# Shaping a minibinder against a trypanosomatid NTF2-related export protein

The target was the NTF2-related export protein from Trypanosomatidae: MSEYADCTEVAKKALEFRQQFYQLLDNPERRGDIVALYAPNTPLLCEWNGHALPDTASIAAYLGGLPRTNHKVDCVDAQPLPGNERADSFLMTVHGVVTYDDEHKREFFQRFVIRKVEERYYIMNDYYRWLSEKE

The starting design was a 67-residue minibinder: GMKVYEIIFGDSPKLLAEFESFAKKSGIDLKKLKAKNYDAFKAQMKSLLSPKQYKALKKLIKRAFTQ

Backbone model:
């Protein structure tokens, strides 16, 4: 079977994953569940606005300290990473607007490296930053 | 670990210093701040500060997320 079906499937998985991710992140009561989307028991290469987040405990602590967020996603792009014909890794980039406390808007960019392990998708790498310069 | 105020303001050394000065001026002992998340931090600050002081804190937080 052609690997081109895998590219279409990657796009579908990326859209589903980003919906799940921001639904958890933007809901203060569910935000703590977001760590389950990150690869367990491995060093993570995650950085949010210059803050290094090397494991799920640091991710939980950092995200717990943020105000309530609302992410409006404007663009999502995803592509399979190079590998064997059944490579289950993909790069996903997200661009949009985040609102803090329903008041303060910033443009943001986020890049994910996501890998399927035993039928579940996990974030291996995460890079989040604001795009606009601040005063 | 890292305290909530350090997560909020730590992106800017200037803002962190301003918050620390604000806390001293407002009678807040930073060593006793034990909130585990943002909502708990805001609730704690609202209980410790006058309405005027709390309004000033909200302006500092706004600057942290608009800079």
């Amino acid at each position: 079977m052609s690997e081109y079906a895998d590219c279409t499937e990657v796009a579908k998985k990326a859209l589903e994953f980003r919906q799940q991710f921001y639904q958890l992140l933007d809901n203060p009561e569910r935000r703590g569940d977001i760590v389950a989307l990150y690869a367990p028991n491995t060093p993570l290469l995650c950085e949010w606005n210059g803050h290094a987040l090397p494991d799920t405990a640091s991710i939980a602590a950092y995200l717990g300290g943020l105000p309530r967020t609302n992410h409006k996603v404007d663009c999502v792009d995803a592509q399979p990473l190079p590998g064997n014909e059944r490579a289950d890794s993909f790069l996903m980039t997200v661009h949009g607007v985040v609102t803090y406390d329903d008041e303060h808007k910033r443009e943001f960019f986020q890049r994910f490296v996501i890998r399927k392990v035993e039928e579940r998708y996990y974030i291996m790498n995460d890079y989040y930053r604001w795009l606009s310069e601040k005063e | 670990g890292m305290k909530v105020y350090e997560i909020i303001f730590g992106d800017s050394p200037k803002l962190l210093a301003e918050f620390e000065s604000f806390a001293k001026k407002s009678g807040i002992d930073l060593k006793k701040l034990k909130a585990k998340n943002y909502d708990a931090f805001k609730a704690q600050m609202k209980s410790l500060l006058s309405p005027k002081q709390y309004k000033a804190l909200k302006k500092l937080i706004k600057r942290a997320f608009t800079q």

No experiment stood behind these structures or binding outcomes; all were predictions.

## The binder's tail and the target strand around R106

The first step substituted N to K at position 37 and T to S at position 66, both in binder loops. The starting design could not be placed reliably on the target, so the old contacts were unknown. With this pair engineered in, the target was predicted to find the binder a tighter partner. K37 only grazed target G64, while S66 hydrogen-bonded to target H104 and made a backbone hydrogen bond to target R106. The tail may have gained an anchor, though neither substitution was tested alone. This design became the template, the best so far and the basis for further substitutions.

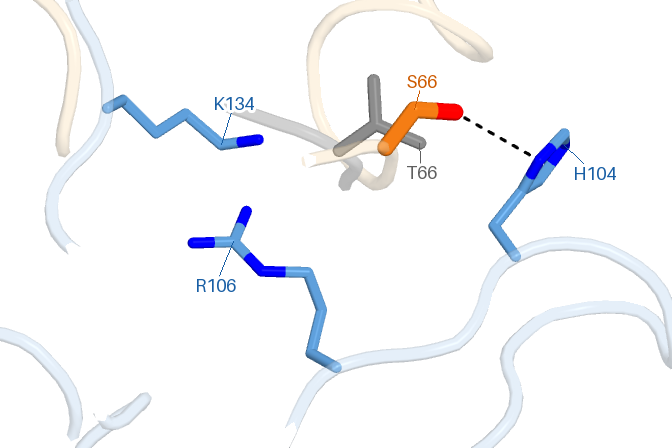
T to S at position 66 near target H104, R106 and K134, with the old side chain gray, the new one orange and target residues blue. In every panel, a dashed line is a polar contact in that particular model; the text counts only contacts that most of the models share.

Step two substituted Q to K at position 67, where the binder's last residue had rested on target R106 and hydrogen-bonded to target S132. With lysine in place, the binder roughly matched the template in predicted binding. K67 only brushed target R106 and E133, suggesting that the glutamine's hydrogen bond mattered little. The template kept Q67.

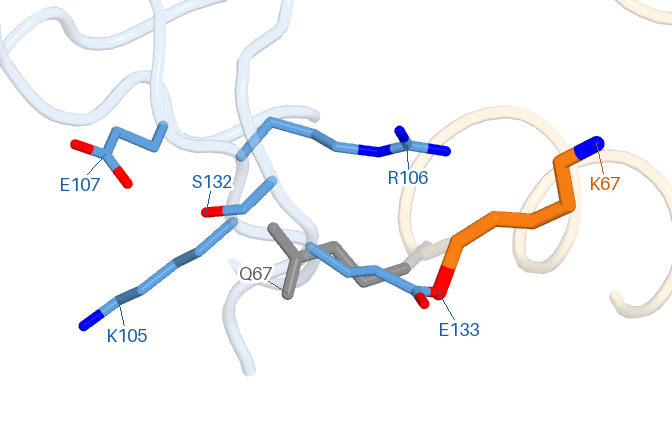
Q to K at position 67, with target K105, R106, E107, S132 and E133.

## The target surface from G64 to P67

Step three combined Y to W at position 38 with K to Q at position 62. Y38, in the binder's third helix, had lain against target G65, L66 and P67, sharing a backbone hydrogen bond with target G64 and another hydrogen bond with target D101. K62, in the fourth helix, had leaned on target H104. By prediction, the pair probably impaired binding, and it was dropped. No dependable bound arrangement emerged. The larger ring may have fitted poorly, or the lysine may have been missed.

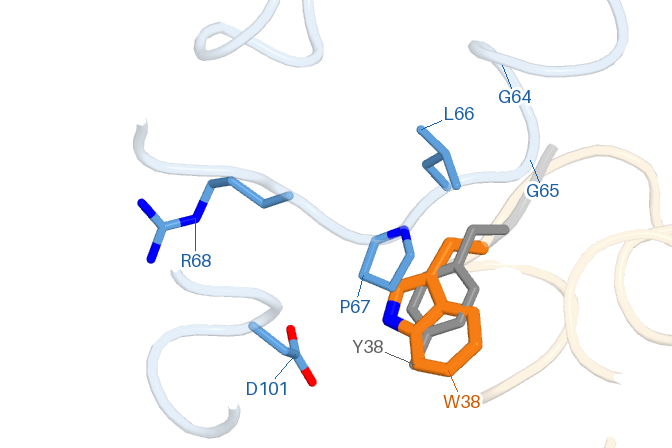
Y to W at position 38, with target G64 through R68 and D101.

Step four substituted I to Y at position 8, K to H at position 36 and K to L at position 37. The old residues had made only glancing contacts with the target: I8 with G65, K36 with A61, G64 and G65, and K37 with G64. In the model, the trio rendered the binder much less sticky, and the template stood. The variant had no reliable placement. Added bulk in the first helix or the loss of positive charge could have been responsible, but such faint contacts explained little.

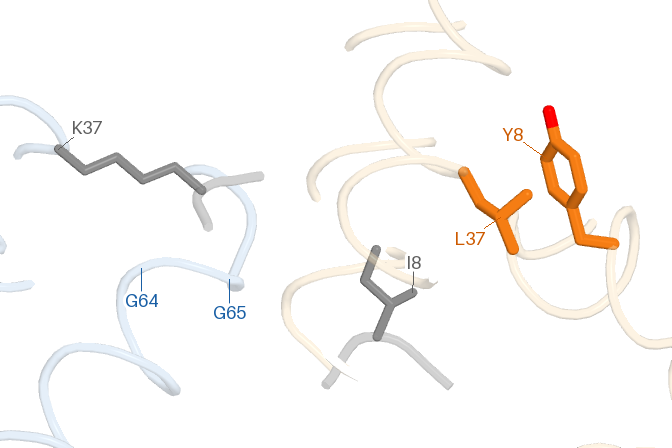
I to Y at position 8 and K to L at position 37, overlaid on the template's pose beside target G64 and G65.

Step five paired Y to E at position 38 with Q to L at position 67. Y38 had covered target G65 through P67, and Q67 had met target R106 and S132. From what the model said, the pair likely diminished binding greatly, and it was discarded. Its contacts could not be assigned. Glutamate is costly to withdraw from water, so it may have been a poor replacement for a ring lying on a largely nonpolar patch, although the tail had changed too.

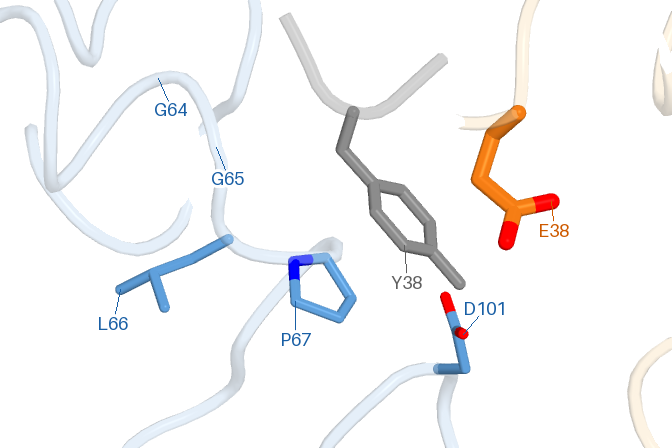
Y to E at position 38, overlaid on the template's pose beside target G64 through P67 and D101.

Step six substituted D to R at position 11, Y to L at position 38 and F to N at position 65. D11 had skimmed target N49, H51 and W130, Y38 had covered target G65 through P67, and F65 had nestled among target P67, Y100, H104 and W130. With all three built in, the target was expected to find the binder a far looser partner. No clear binding mode remained, and none of them was kept. Removing two aromatic rings plausibly stripped away important packing, but the arginine's share was unknown.

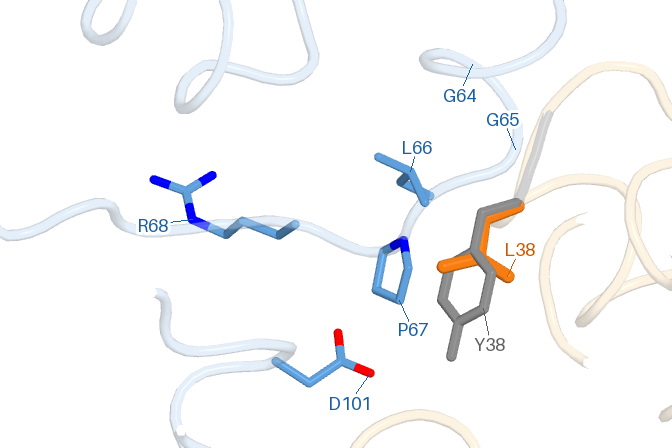
Y to L at position 38, overlaid on the template's pose beside target G64 through R68 and D101.

Step seven substituted I to S at position 7, Y to H at position 38 and Q to K at position 67. I7, in the first helix, had pressed against target Y62 and G65, while Y38 had reached target G64 through P67 and D101, and Q67 target R106 and S132. With these in place, the binder outperformed the template in predicted binding, and all three were carried forward.

S7 preserved the packing and added a hydrogen bond to the backbone of target Y62. H38 lost the bond to target D101, kept the other contacts and gained a hydrogen bond to the backbone of target G65. K67 lay against target R106. Since that lysine had been neutral alone, the gain probably came from S7, H38 or both, whose polar groups suited the target's accessible backbone.

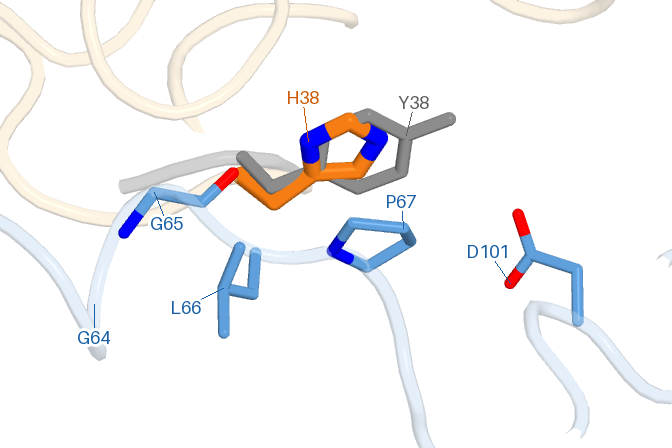
Y to H at position 38, with target G64 through P67 and D101.

## Target H104 and the margins of the interface

Step eight substituted K to L at position 62, where the lysine had leaned on target H104. Judging by the prediction, this probably impaired binding severely, and K62 stayed. The variant could not be positioned with confidence. A branched, nonpolar side chain apparently could not replace lysine's reach or its positive charge near target E103.

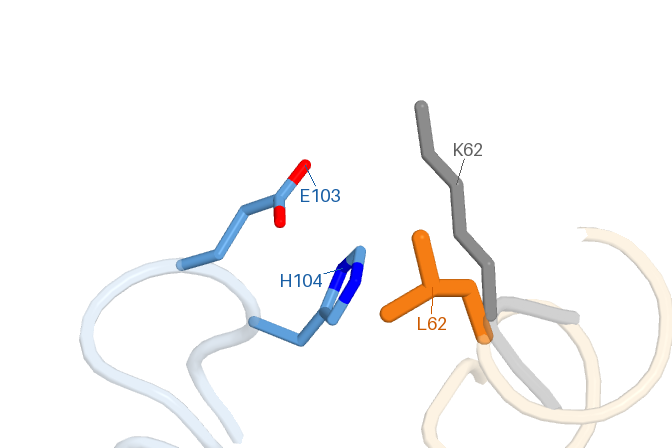
K to L at position 62, overlaid on the template's pose beside target E103 and H104.

Step nine substituted Q to E at position 44, a site in the third helix without any persistent target contact. In the calculation, this rendered the binder stickier toward the target, and E44 entered the template. The glutamate made no lasting contact either, so direct contacts did not explain the gain. An effect on the binder's own helices or charge distribution was possible.

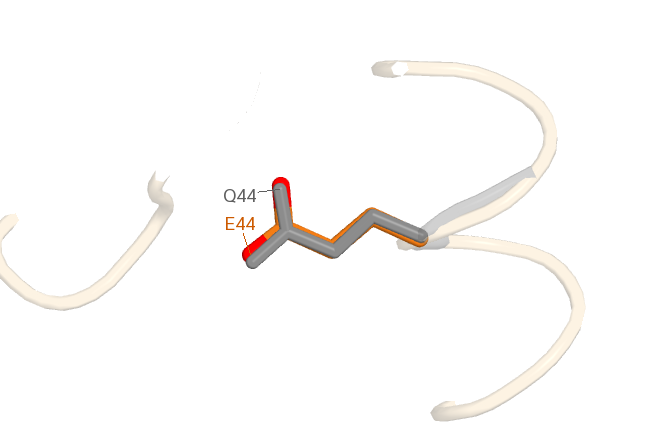
Q to E at position 44, with no target residue near enough to be drawn.

Step ten substituted S to L at position 7, D to Q at position 11 and K to N at position 67. S7 had bonded to the backbone of target Y62, D11 now sat against target N49, and K67 had touched target R106. According to the model, the set likely diminished binding sharply, and it was set aside. No trustworthy complex formed. Leucine could not supply serine's side-chain hydrogen bond, but isoleucine had been tolerated there earlier, so that loss was unlikely to be the whole explanation.

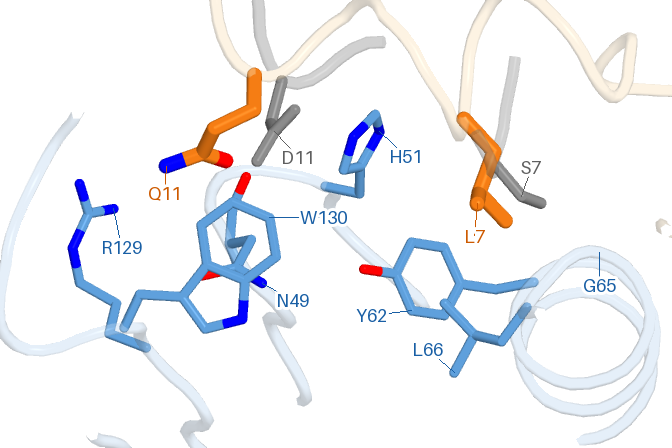
S to L at position 7 and D to Q at position 11, with target N49, H51, Y62, G65, L66, R129 and W130.

Step eleven combined K to D at position 37 with K to L at position 62. K37 had grazed target G64, and in this template K62 formed a salt bridge with target E103 besides touching target H104. With the pair introduced, the target was predicted to find the binder a much looser partner, so both lysines stayed. The variant's placement was uncertain. L62 had been damaging alone, and the salt bridge suggested why; the effect of D37 could not be separated.

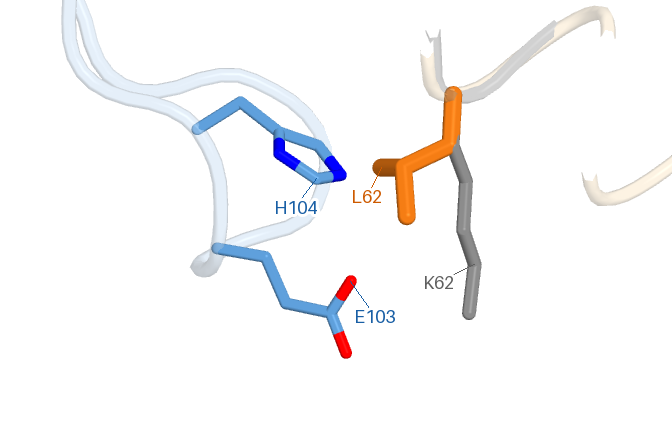
K to L at position 62, laid onto the template's pose near target E103 and H104.

Step twelve substituted K to Q at position 36, a loop residue that had only brushed target G64 and G65. With glutamine in place, the binder fell far short of the template in predicted binding, and K36 was retained. The binder shifted on the target, leaving Q36 in faint contact with target G64. The lysine's charge may have helped orient the binder, although its sparse contacts did not account for so large a loss.

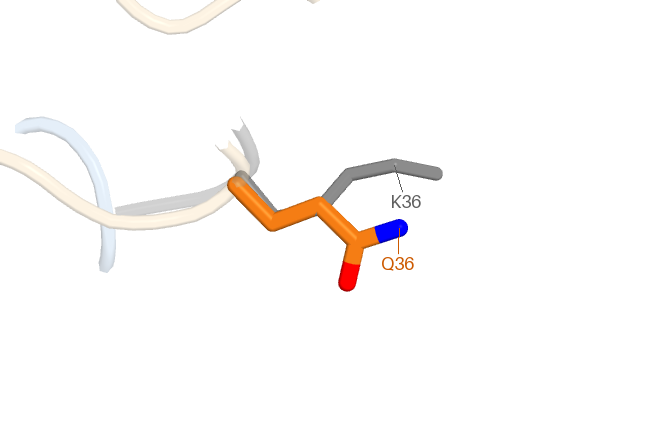
K to Q at position 36, with no target residue near enough to be drawn.

## The target loop at H51 and the helix at Y62

Step thirteen substituted D to N at position 11, in the loop after the first helix, where aspartate had rested on target N49. As computed, this probably improved binding, and N11 joined the template. It kept that contact, packed against target W130 and hydrogen-bonded to target H51. A neutral amide of nearly the same size can donate hydrogen bonds, and it presumably settled beside an aromatic ring more easily than a carboxylate did.

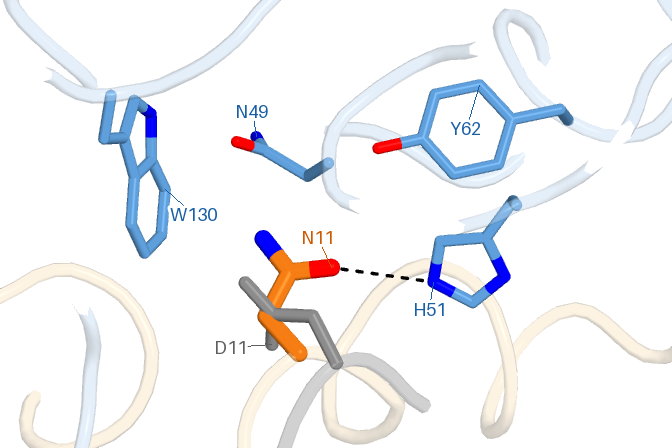
D to N at position 11, with target N49, H51, Y62 and W130.

Step fourteen substituted S to D at position 7. Serine had fitted against target Y62 and G65 and bonded to the backbone of the former. In the model, aspartate rendered the binder far less sticky, and S7 stayed. No convincing bound structure was found. Since the site had accepted both isoleucine and serine, the likely difficulty was burying a negative charge against the target's backbone.

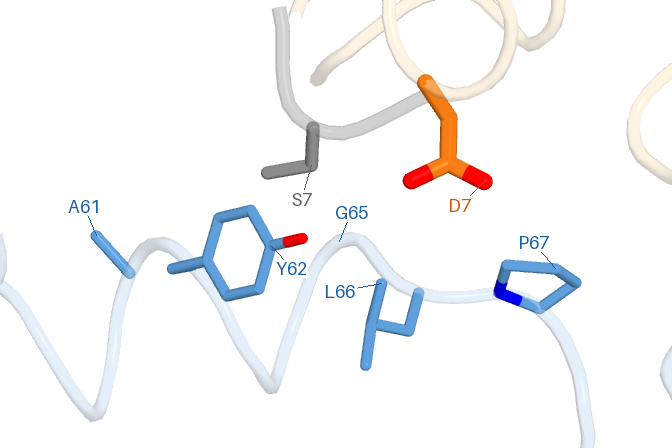
S to D at position 7, with target A61, Y62, G65, L66 and P67.

Step fifteen paired M to Y at position 2 with Y to H at position 5. M2, in the binder's opening loop, had touched target Y62, whereas Y5, in the first helix, had no stable target contact. From what the model said, the pair likely enhanced binding, and both entered the template. Y2 spread across target H51, A52, L53, A61 and Y62 and hydrogen-bonded to the backbone of target A52. H5 made no lasting contact, while binder G10 gained a backbone hydrogen bond to target H51. The contacts pointed to tyrosine's broad ring and polar tip, but an indirect contribution from H5 remained possible.

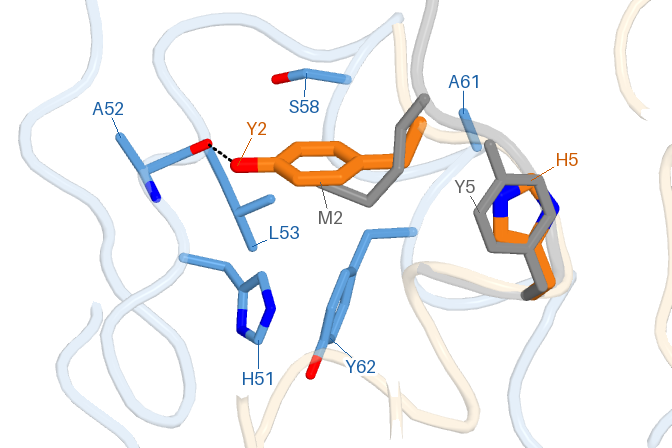
M to Y at position 2 and Y to H at position 5, with target H51, A52, L53, S58, A61 and Y62.

## The packing around target G65 and P67

Step sixteen substituted V to L at position 4, S to H at position 12 and H to Q at position 38. V4 had sat on target G65, S12 had skimmed target K134 and E135, and H38 had packed and hydrogen-bonded along target G64 through P67. With these engineered in, the target was expected to find the binder a far looser partner, and the template was unchanged. New contacts could not be determined. Losing the ring at position 38 or crowding target G65 with leucine were plausible causes, though no substitution was isolated.

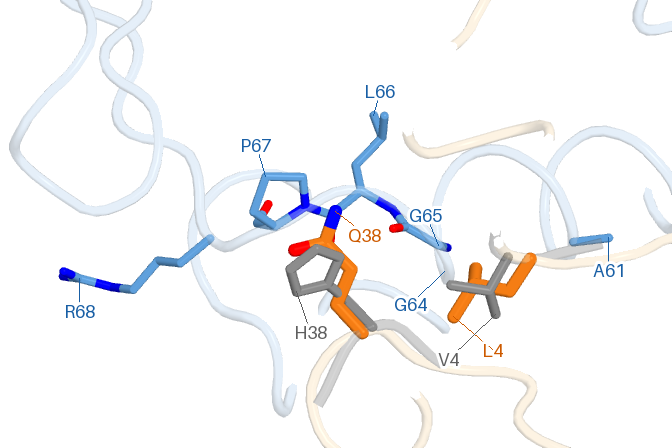
H to Q at position 38 and V to L at position 4, overlaid on the template's pose beside target A61 and G64 through R68.

Step seventeen substituted F to Y at position 65, in the fourth helix, where the ring had nestled among target P67, Y100, H104 and W130. With tyrosine in place, the binder underperformed the template by a wide predicted margin, and F65 stayed. The variant had no dependable position on the target. Tyrosine added only a hydroxyl, suggesting that the pocket lacked either room or a hydrogen-bond partner for it.

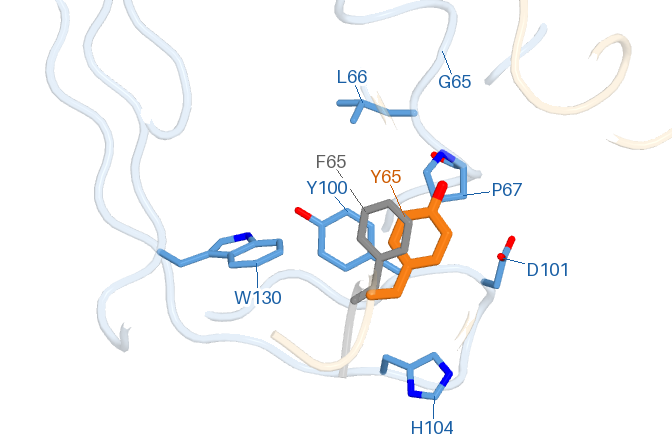
F to Y at position 65, overlaid on the template's pose beside target P67, Y100, H104 and W130.

## The interface as a whole

The best design overall was the template from step fifteen: GYKVHESIFGNSPKLLAEFESFAKKSGIDLKKLKAKKHDAFKAEMKSLLSPKQYKALKKLIKRAFSK

It carried Y2, H5, S7, N11, K37, H38, E44, S66 and K67. It was predicted to bind far better than the starting design, with a confidently modelled interface.

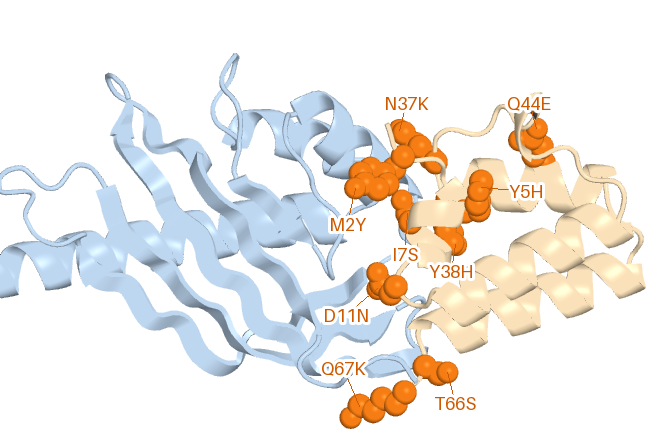
The whole final complex, with the target pale blue, the binder pale orange and side chains that differ from the start as orange spheres.

The predictions favored rings at three binder positions: tyrosine at 2 across target H51 to L53 and Y62, histidine at 38 along target G64 to P67, and phenylalanine at 65 among target P67, Y100, H104 and W130. They also favored small, neutral hydrogen-bonding residues, with S7 at the backbone of target Y62, N11 at target H51, and S66 lying on target H104 while making backbone hydrogen bonds to target R106 and K134. Among charged residues, they preferred lysine at 62 near target E103 and H104 and, for less evident reasons, lysine at 36 and glutamate at 44.

The clearest things to avoid, each tested alone, were aspartate at 7, glutamine at 36, leucine at 62 and tyrosine at 65. Tryptophan, glutamate, leucine and glutamine at 38 appeared only in designs predicted to bind worse, though always alongside other substitutions. Overall, the predictions favored closely fitted rings and uncharged hydrogen-bonding groups against this target, with the flanking lysines at 36 and 62 left intact.